# A Minibinder Interface with Ycf54

The target was Ycf54 from Phaeophyceae.

Target sequence: MDTPKCLTTYYFILASSDFLLVTEPVEEILRERVQHYRRIKKSTNFWLIRSPKFMESNQLVDLRGKVSKDCSAVVSLDKSFITWLKLRLNNVAVGSFVAPTDDITSPLASNFMV

Starting binder sequence: MKETIRVTKDKDGKYSLARVLYEYAPEVYVIALIIPREPGDSEEVAKAKARVKAKELLAMAEALQ

All structures and binding changes described here were predicted by computation, and none was observed experimentally.

## The binder's strands and neighbouring loops

In the first variant, binder Tyr29 to Gln was predicted to bind worse than the starting design, which served as the baseline. From the binder's third strand, Tyr29 had donated or accepted a hydrogen bond with target Ser106 and rested against Leu108 and Ala109 in the same target loop. The variant could not be placed reliably on the target. Glutamine can form hydrogen bonds but has no broad ring, so lost packing was a plausible cause.

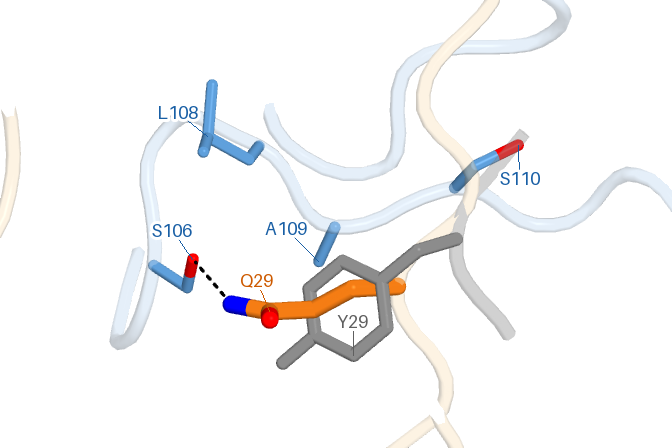
Binder Tyr29 to Gln, with the old side chain in gray, the new one in orange, and target Ser106, Leu108, Ala109 and Ser110 in blue. These views use one predicted model apiece and draw its polar contacts as dashes; the text goes by what most predictions agree on, which may be fewer bonds.

When the binder acquired Val28 to Ser and Pro36 to Leu, the complex was predicted to be less stable. Val28, in a loop, had made a backbone hydrogen bond with target Ser110, while Pro36, on the third strand, had leaned on target Arg38. No dependable binding arrangement emerged. Both changes could have loosened the local backbone, but their effects could not be separated.

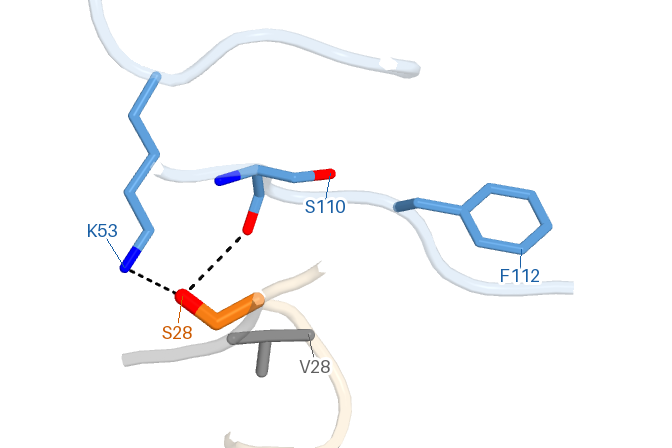
Binder Val28 to Ser, shown with target Lys53, Ser110 and Phe112.

Leu17 to Pro left the binder with weaker predicted binding. Leu17, on the second strand, had only grazed target Glu27, yet the variant's position on the target became uncertain. So small a contact seemed an unlikely explanation. Proline lacks an amide hydrogen and fits poorly within most strands, so the change may have disturbed the binder's own sheet.

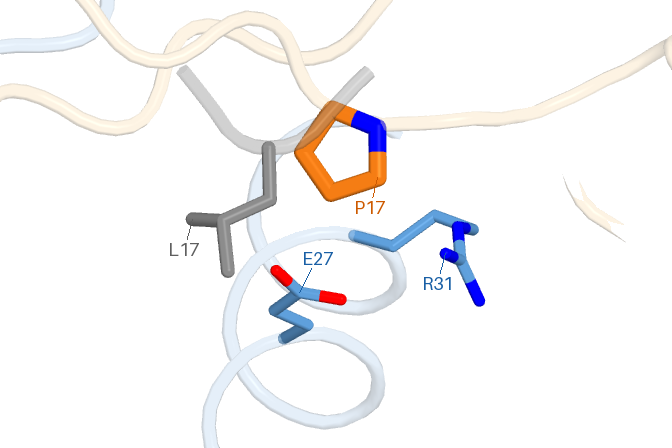
Binder Leu17 to Pro, shown with target Glu27 and Arg31.

Against the baseline, binder Ile34 to Leu was predicted to be worse. Ile34 had reached from the third strand to Leu30 and Arg31 on a target helix, and the leucine variant yielded no trustworthy model of the complex. The two side chains share their size and nonpolar character, which suggested that shape mattered. Isoleucine branches next to the backbone, a geometry that favors strands and may have fitted the helix better.

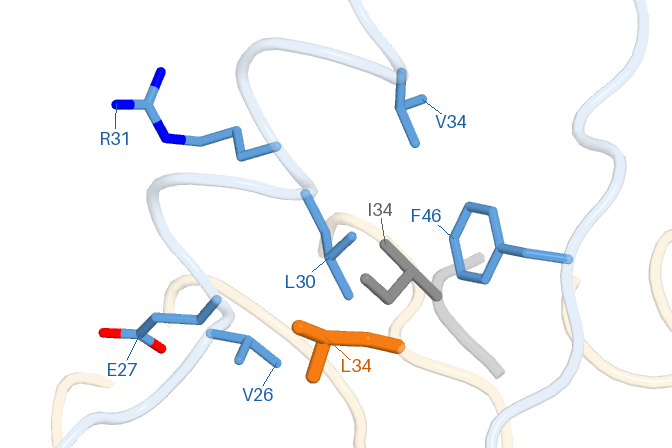
Binder Ile34 to Leu among target residues including Glu27, Leu30, Arg31 and Val34.

With Ile34 to Asn and Gln65 to Tyr in the binder, the complex was expected to be less stable. Besides replacing the isoleucine that met the target helix, this variant altered the binder's last residue, which had touched target Pro100 and hydrogen-bonded to the backbone of target Thr105. The new contacts could not be assigned with confidence. Polar asparagine probably suited target Leu30 poorly, although the tyrosine could also have contributed.

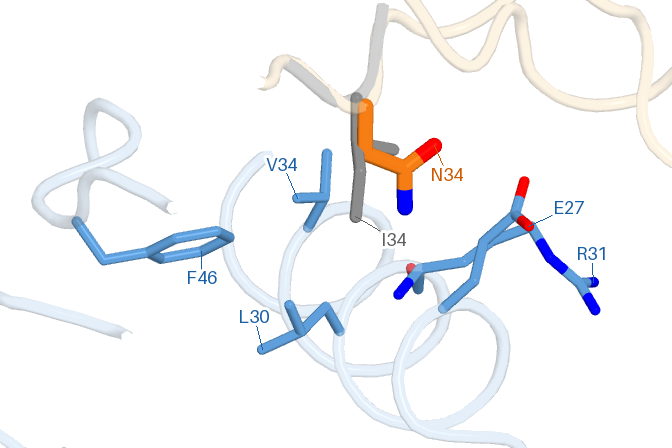
Binder Ile34 to Asn, overlaid on the baseline's pose, with target Leu30, Arg31, Val34 and Phe46.

Tyr29 to Leu made the design a weaker binder in the prediction. Leucine offered a nonpolar surface for target Leu108 and Ala109 but no hydroxyl for target Ser106, and the binding geometry was left unresolved. Since neither glutamine nor leucine had stood in for tyrosine, the site appeared to prefer the ring, perhaps together with its hydroxyl.

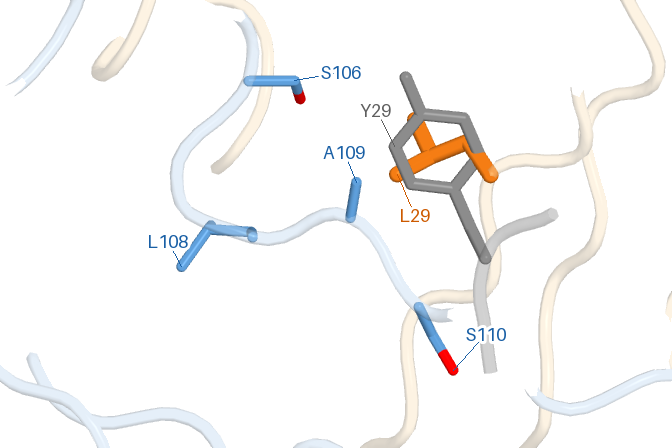
Binder Tyr29 to Leu, shown with target Ser106, Leu108, Ala109 and Ser110.

Compared with the baseline, a binder carrying Asp10 to Gln and Glu27 to Val was computed to be worse. Both original loop residues had formed salt bridges, Asp10 with target Arg31 and Glu27 with target Lys53. The variant had no reliable placement. Removing both negative charges may have cost attraction, but neither change could be blamed alone. The starting design remained the baseline.

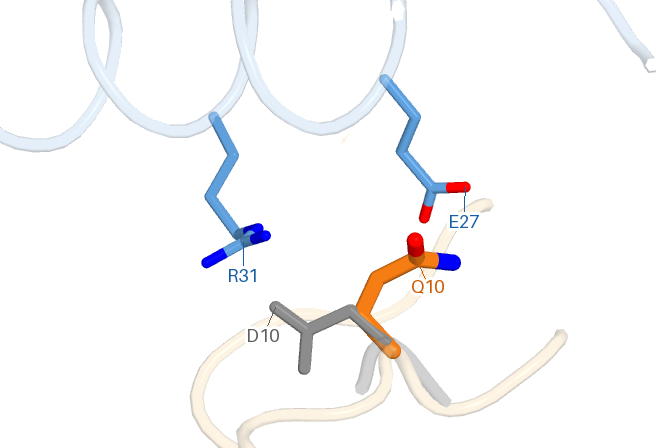
Binder Asp10 to Gln, overlaid on the baseline's pose, with target Glu27 and Arg31.

## The strand pairing and the binder's helix

Once the binder acquired Val30 to Asp, the modelled complex was more stable. Val30, on the third strand, had paired its backbone with that of target Arg50 and packed against target Arg50, Ser110 and Phe112. Asp30 kept both interactions with Arg50 and traded the other packing for a backbone hydrogen bond to Ser110. Elsewhere, binder Leu21 lost touch with target Val114. A negative charge near the arginine may have outweighed the lost packing, although no salt bridge appeared. This variant became the baseline.

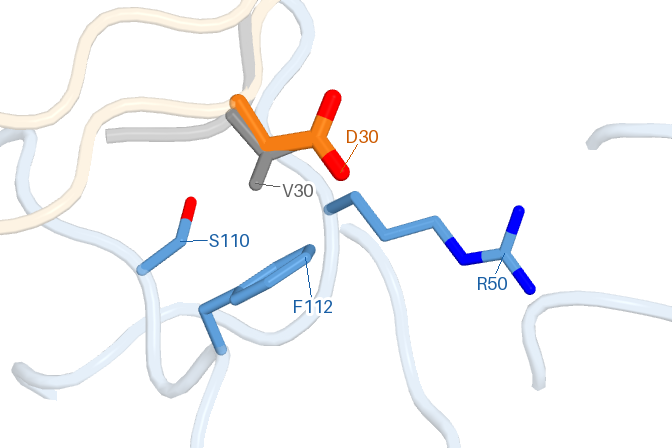
Binder Val30 to Asp, shown with target Arg50, Ser110 and Phe112.

Glu27 to Pro together with Ala61 to Val left the binder with far stronger predicted binding. Pro27 gave up the salt bridge to target Lys53 and only brushed target Ala109. In the binder's helix, Ala61 had contacted target Trp47 and Leu108, whereas Val61 lay against target Pro107 and Leu108. Binder Leu57 and Leu58 also closed onto Leu108, and binder Tyr15 reached target Val34, though Leu57 lost a backbone hydrogen bond to target Trp47. A fuller nonpolar cluster and a stiffer loop were both plausible explanations, and the pair was carried forward without either change being tested alone.

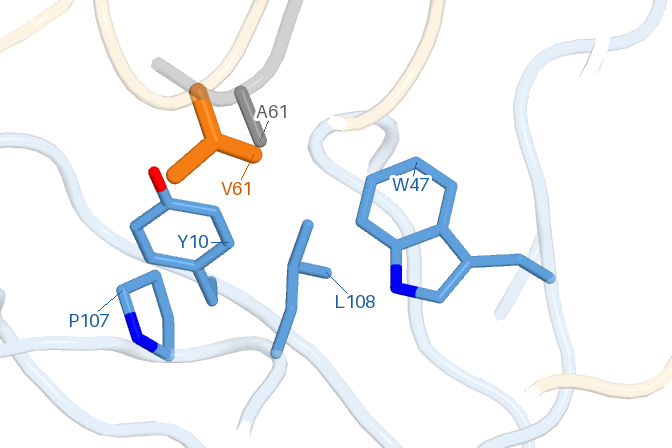
Binder Ala61 to Val, shown with target Tyr10, Trp47, Pro107 and Leu108.

Relative to this new baseline, binder Leu64 to Glu was predicted to be worse. Near the end of the helix, Leu64 had made glancing contacts with target Cys6, Thr8, Tyr10, Leu77 and Pro100. Glu64 packed against Thr8 and hydrogen-bonded to it, but binder Asp30 lost its backbone bond to target Ser110. The new bond may not have repaid the cost of placing a charge in partly nonpolar surroundings.

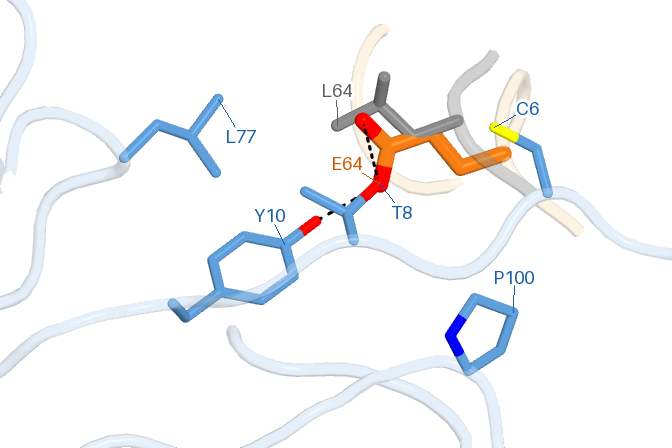
Binder Leu64 to Glu, shown with target Cys6, Thr8, Tyr10, Leu77 and Pro100.

When the binder instead took Leu64 to Ala, the computed complex was less stable. Alanine still skimmed target Cys6, Thr8 and Tyr10 but fell short of Leu77 and Pro100. Binder Asp30 again lost its bond to target Ser110, and binder Leu57 came away from target Leu108. Together, the two variants suggested that leucine's nonpolar bulk helped to seat the helix despite its light contacts, and Leu64 was retained.

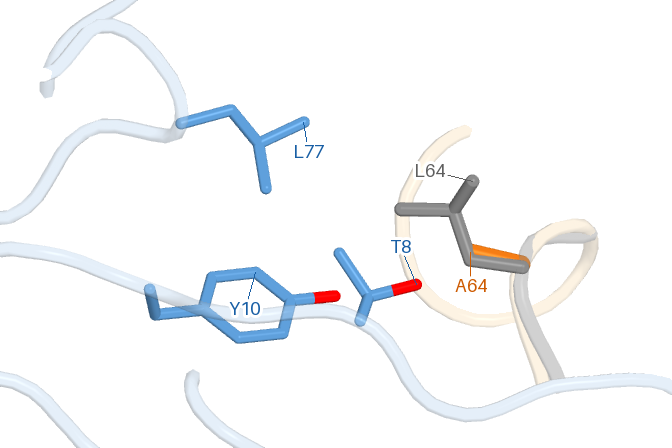
Binder Leu64 to Ala, shown with target Thr8, Tyr10 and Leu77.

## The middle of the third strand and its flanks

Ala32 to Thr made the design a far stronger binder in the model. Both residues paired backbone to backbone with target Leu48 and packed against it. Elsewhere, binder Ile31 gained contact with target Ile49 and binder Pro27 with target Ser106, while binder Leu58 left target Leu108. The unchanged local contacts did not explain so large a gain. Threonine favors strands more than alanine does and may have steadied the pairing. The change joined the baseline.

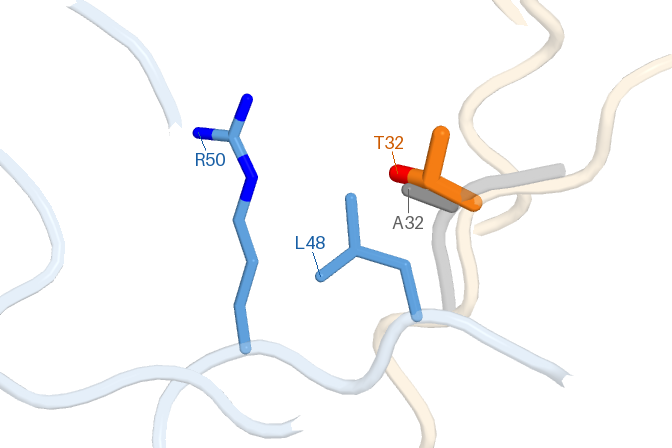
Binder Ala32 to Thr, shown with target Leu48 and Arg50.

Set against that baseline, binder Val28 to Phe was predicted to be about equivalent. Either residue made the backbone hydrogen bond with target Ser110 and lay against target Phe112. The larger ring found no additional partner, which was consistent with the outcome, and the baseline kept valine.

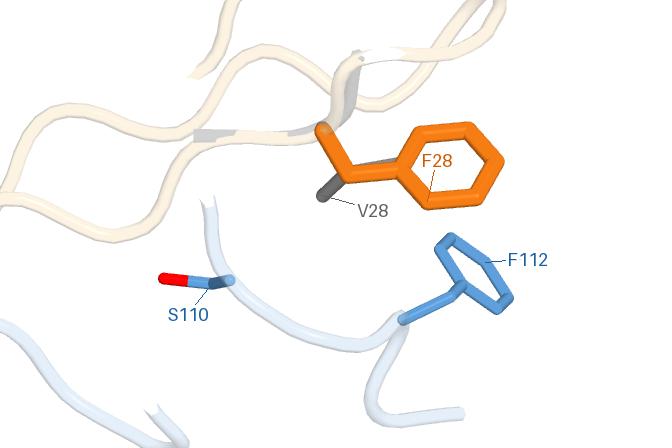
Binder Val28 to Phe, shown with target Ser110 and Phe112.

With the reversal Asp30 to Val in the binder, the complex was predicted to be far less stable. Valine kept the backbone bonds to target Arg50 and Ser110 and recovered its packing against target Ser110 and Phe112, while binder Leu21 regained target Val114. However, binder Tyr15, Arg19 and Val28 lost their respective contacts with target Gln35, Arg50 and Phe112. Because the bond to Ser110 survived, it was unlikely to account for aspartate's advantage. Charge fitted both comparisons better: Asp30 may have eased repulsion between binder Arg19 and target Arg50, which lay close together in the baseline.

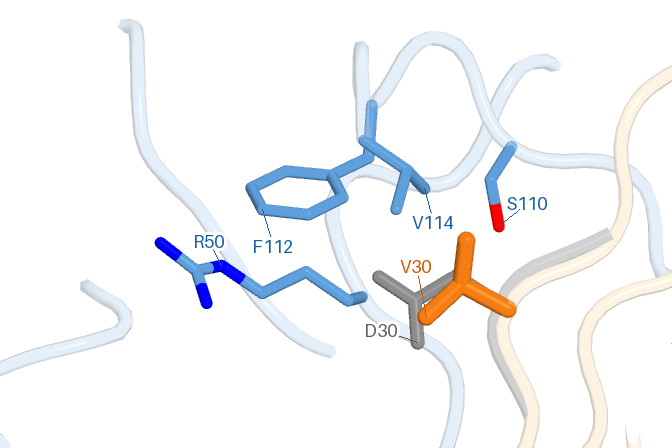
Binder Asp30 to Val, shown with target Arg50, Ser110, Phe112 and Val114.

Ile31 to Trp left the binder with far weaker expected binding. Ile31 had rested on target Ile49, between the two binder residues that paired with the target strand. No credible docked structure was obtained for the variant. The much larger indole probably lacked room and disrupted the pairing.

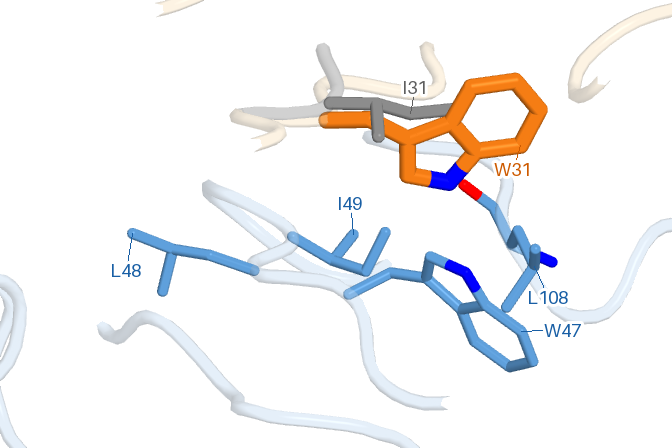
Binder Ile31 to Trp, overlaid on the baseline's pose, with target Trp47, Leu48, Ile49 and Leu108.

## The helix beside target Leu108

Compared with the baseline, binder Val61 to Gly was computed to be worse. Valine's packing against target Pro107 and Leu108 gave way to a backbone hydrogen bond to target Tyr10. Binder Leu57 exchanged its packing on target Trp47 and Leu108 for contact with target Thr44 and a backbone bond to Trp47. Binder Ile31 lost target Ile49, while binder Ile34 gained target Glu27. The new contacts apparently did not make up for the depleted nonpolar cluster, and glycine may also have weakened the helix. Val61 stayed.

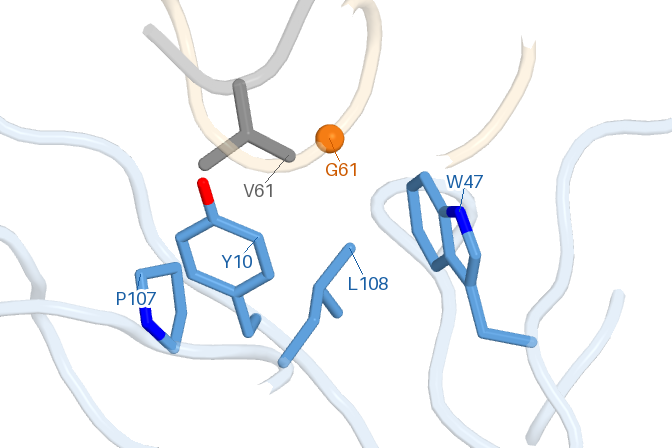
Binder Val61 to Gly, shown with target Tyr10, Trp47, Pro107 and Leu108.

## The interface as a whole

The best design carried Glu27 to Pro, Val30 to Asp, Ala32 to Thr and Ala61 to Val. It was predicted to bind far better than the starting design, and its interface was modelled with confidence.

Final binder sequence: MKETIRVTKDKDGKYSLARVLYEYAPPVYDITLIIPREPGDSEEVAKAKARVKAKELLAMVEALQ

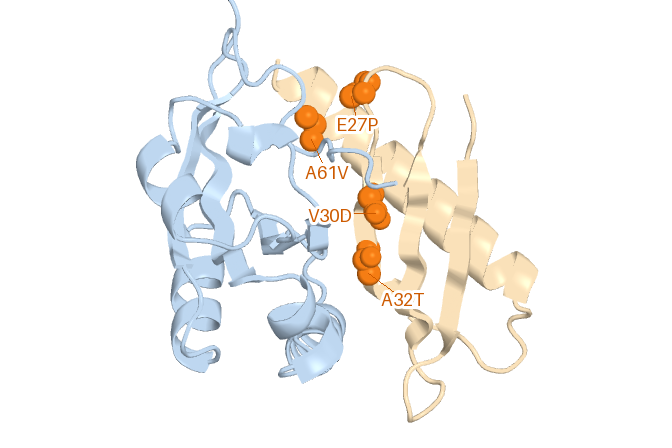
The whole final complex, with the target in pale blue, the binder in pale orange, and side chains that differ from the start as orange spheres.

The predictions favored a binder strand paired with the backbone of target Leu48 and Arg50. Along that binder strand, they preferred tyrosine at position 29, negatively charged aspartate at 30, and side chains branched near the backbone at Ile31, Thr32 and Ile34. Binder position 28 accepted valine or phenylalanine. Against the target helix, binder Tyr15 and Ile34 supplied packing, while binder Asp10 and Glu38 formed salt bridges with target Arg31 and Arg38, respectively.

On the binder's helix, the predictions favored nonpolar side chains, with Leu57 and Val61 around target Leu108 and leucine at 64, although the gain from introducing Val61 could not be separated from that of Pro27. In the binder, they argued against proline at 17, tryptophan at 31, glycine at 61, a small or acidic residue at 64, and the loss of either the ring at 29 or the charge at 30.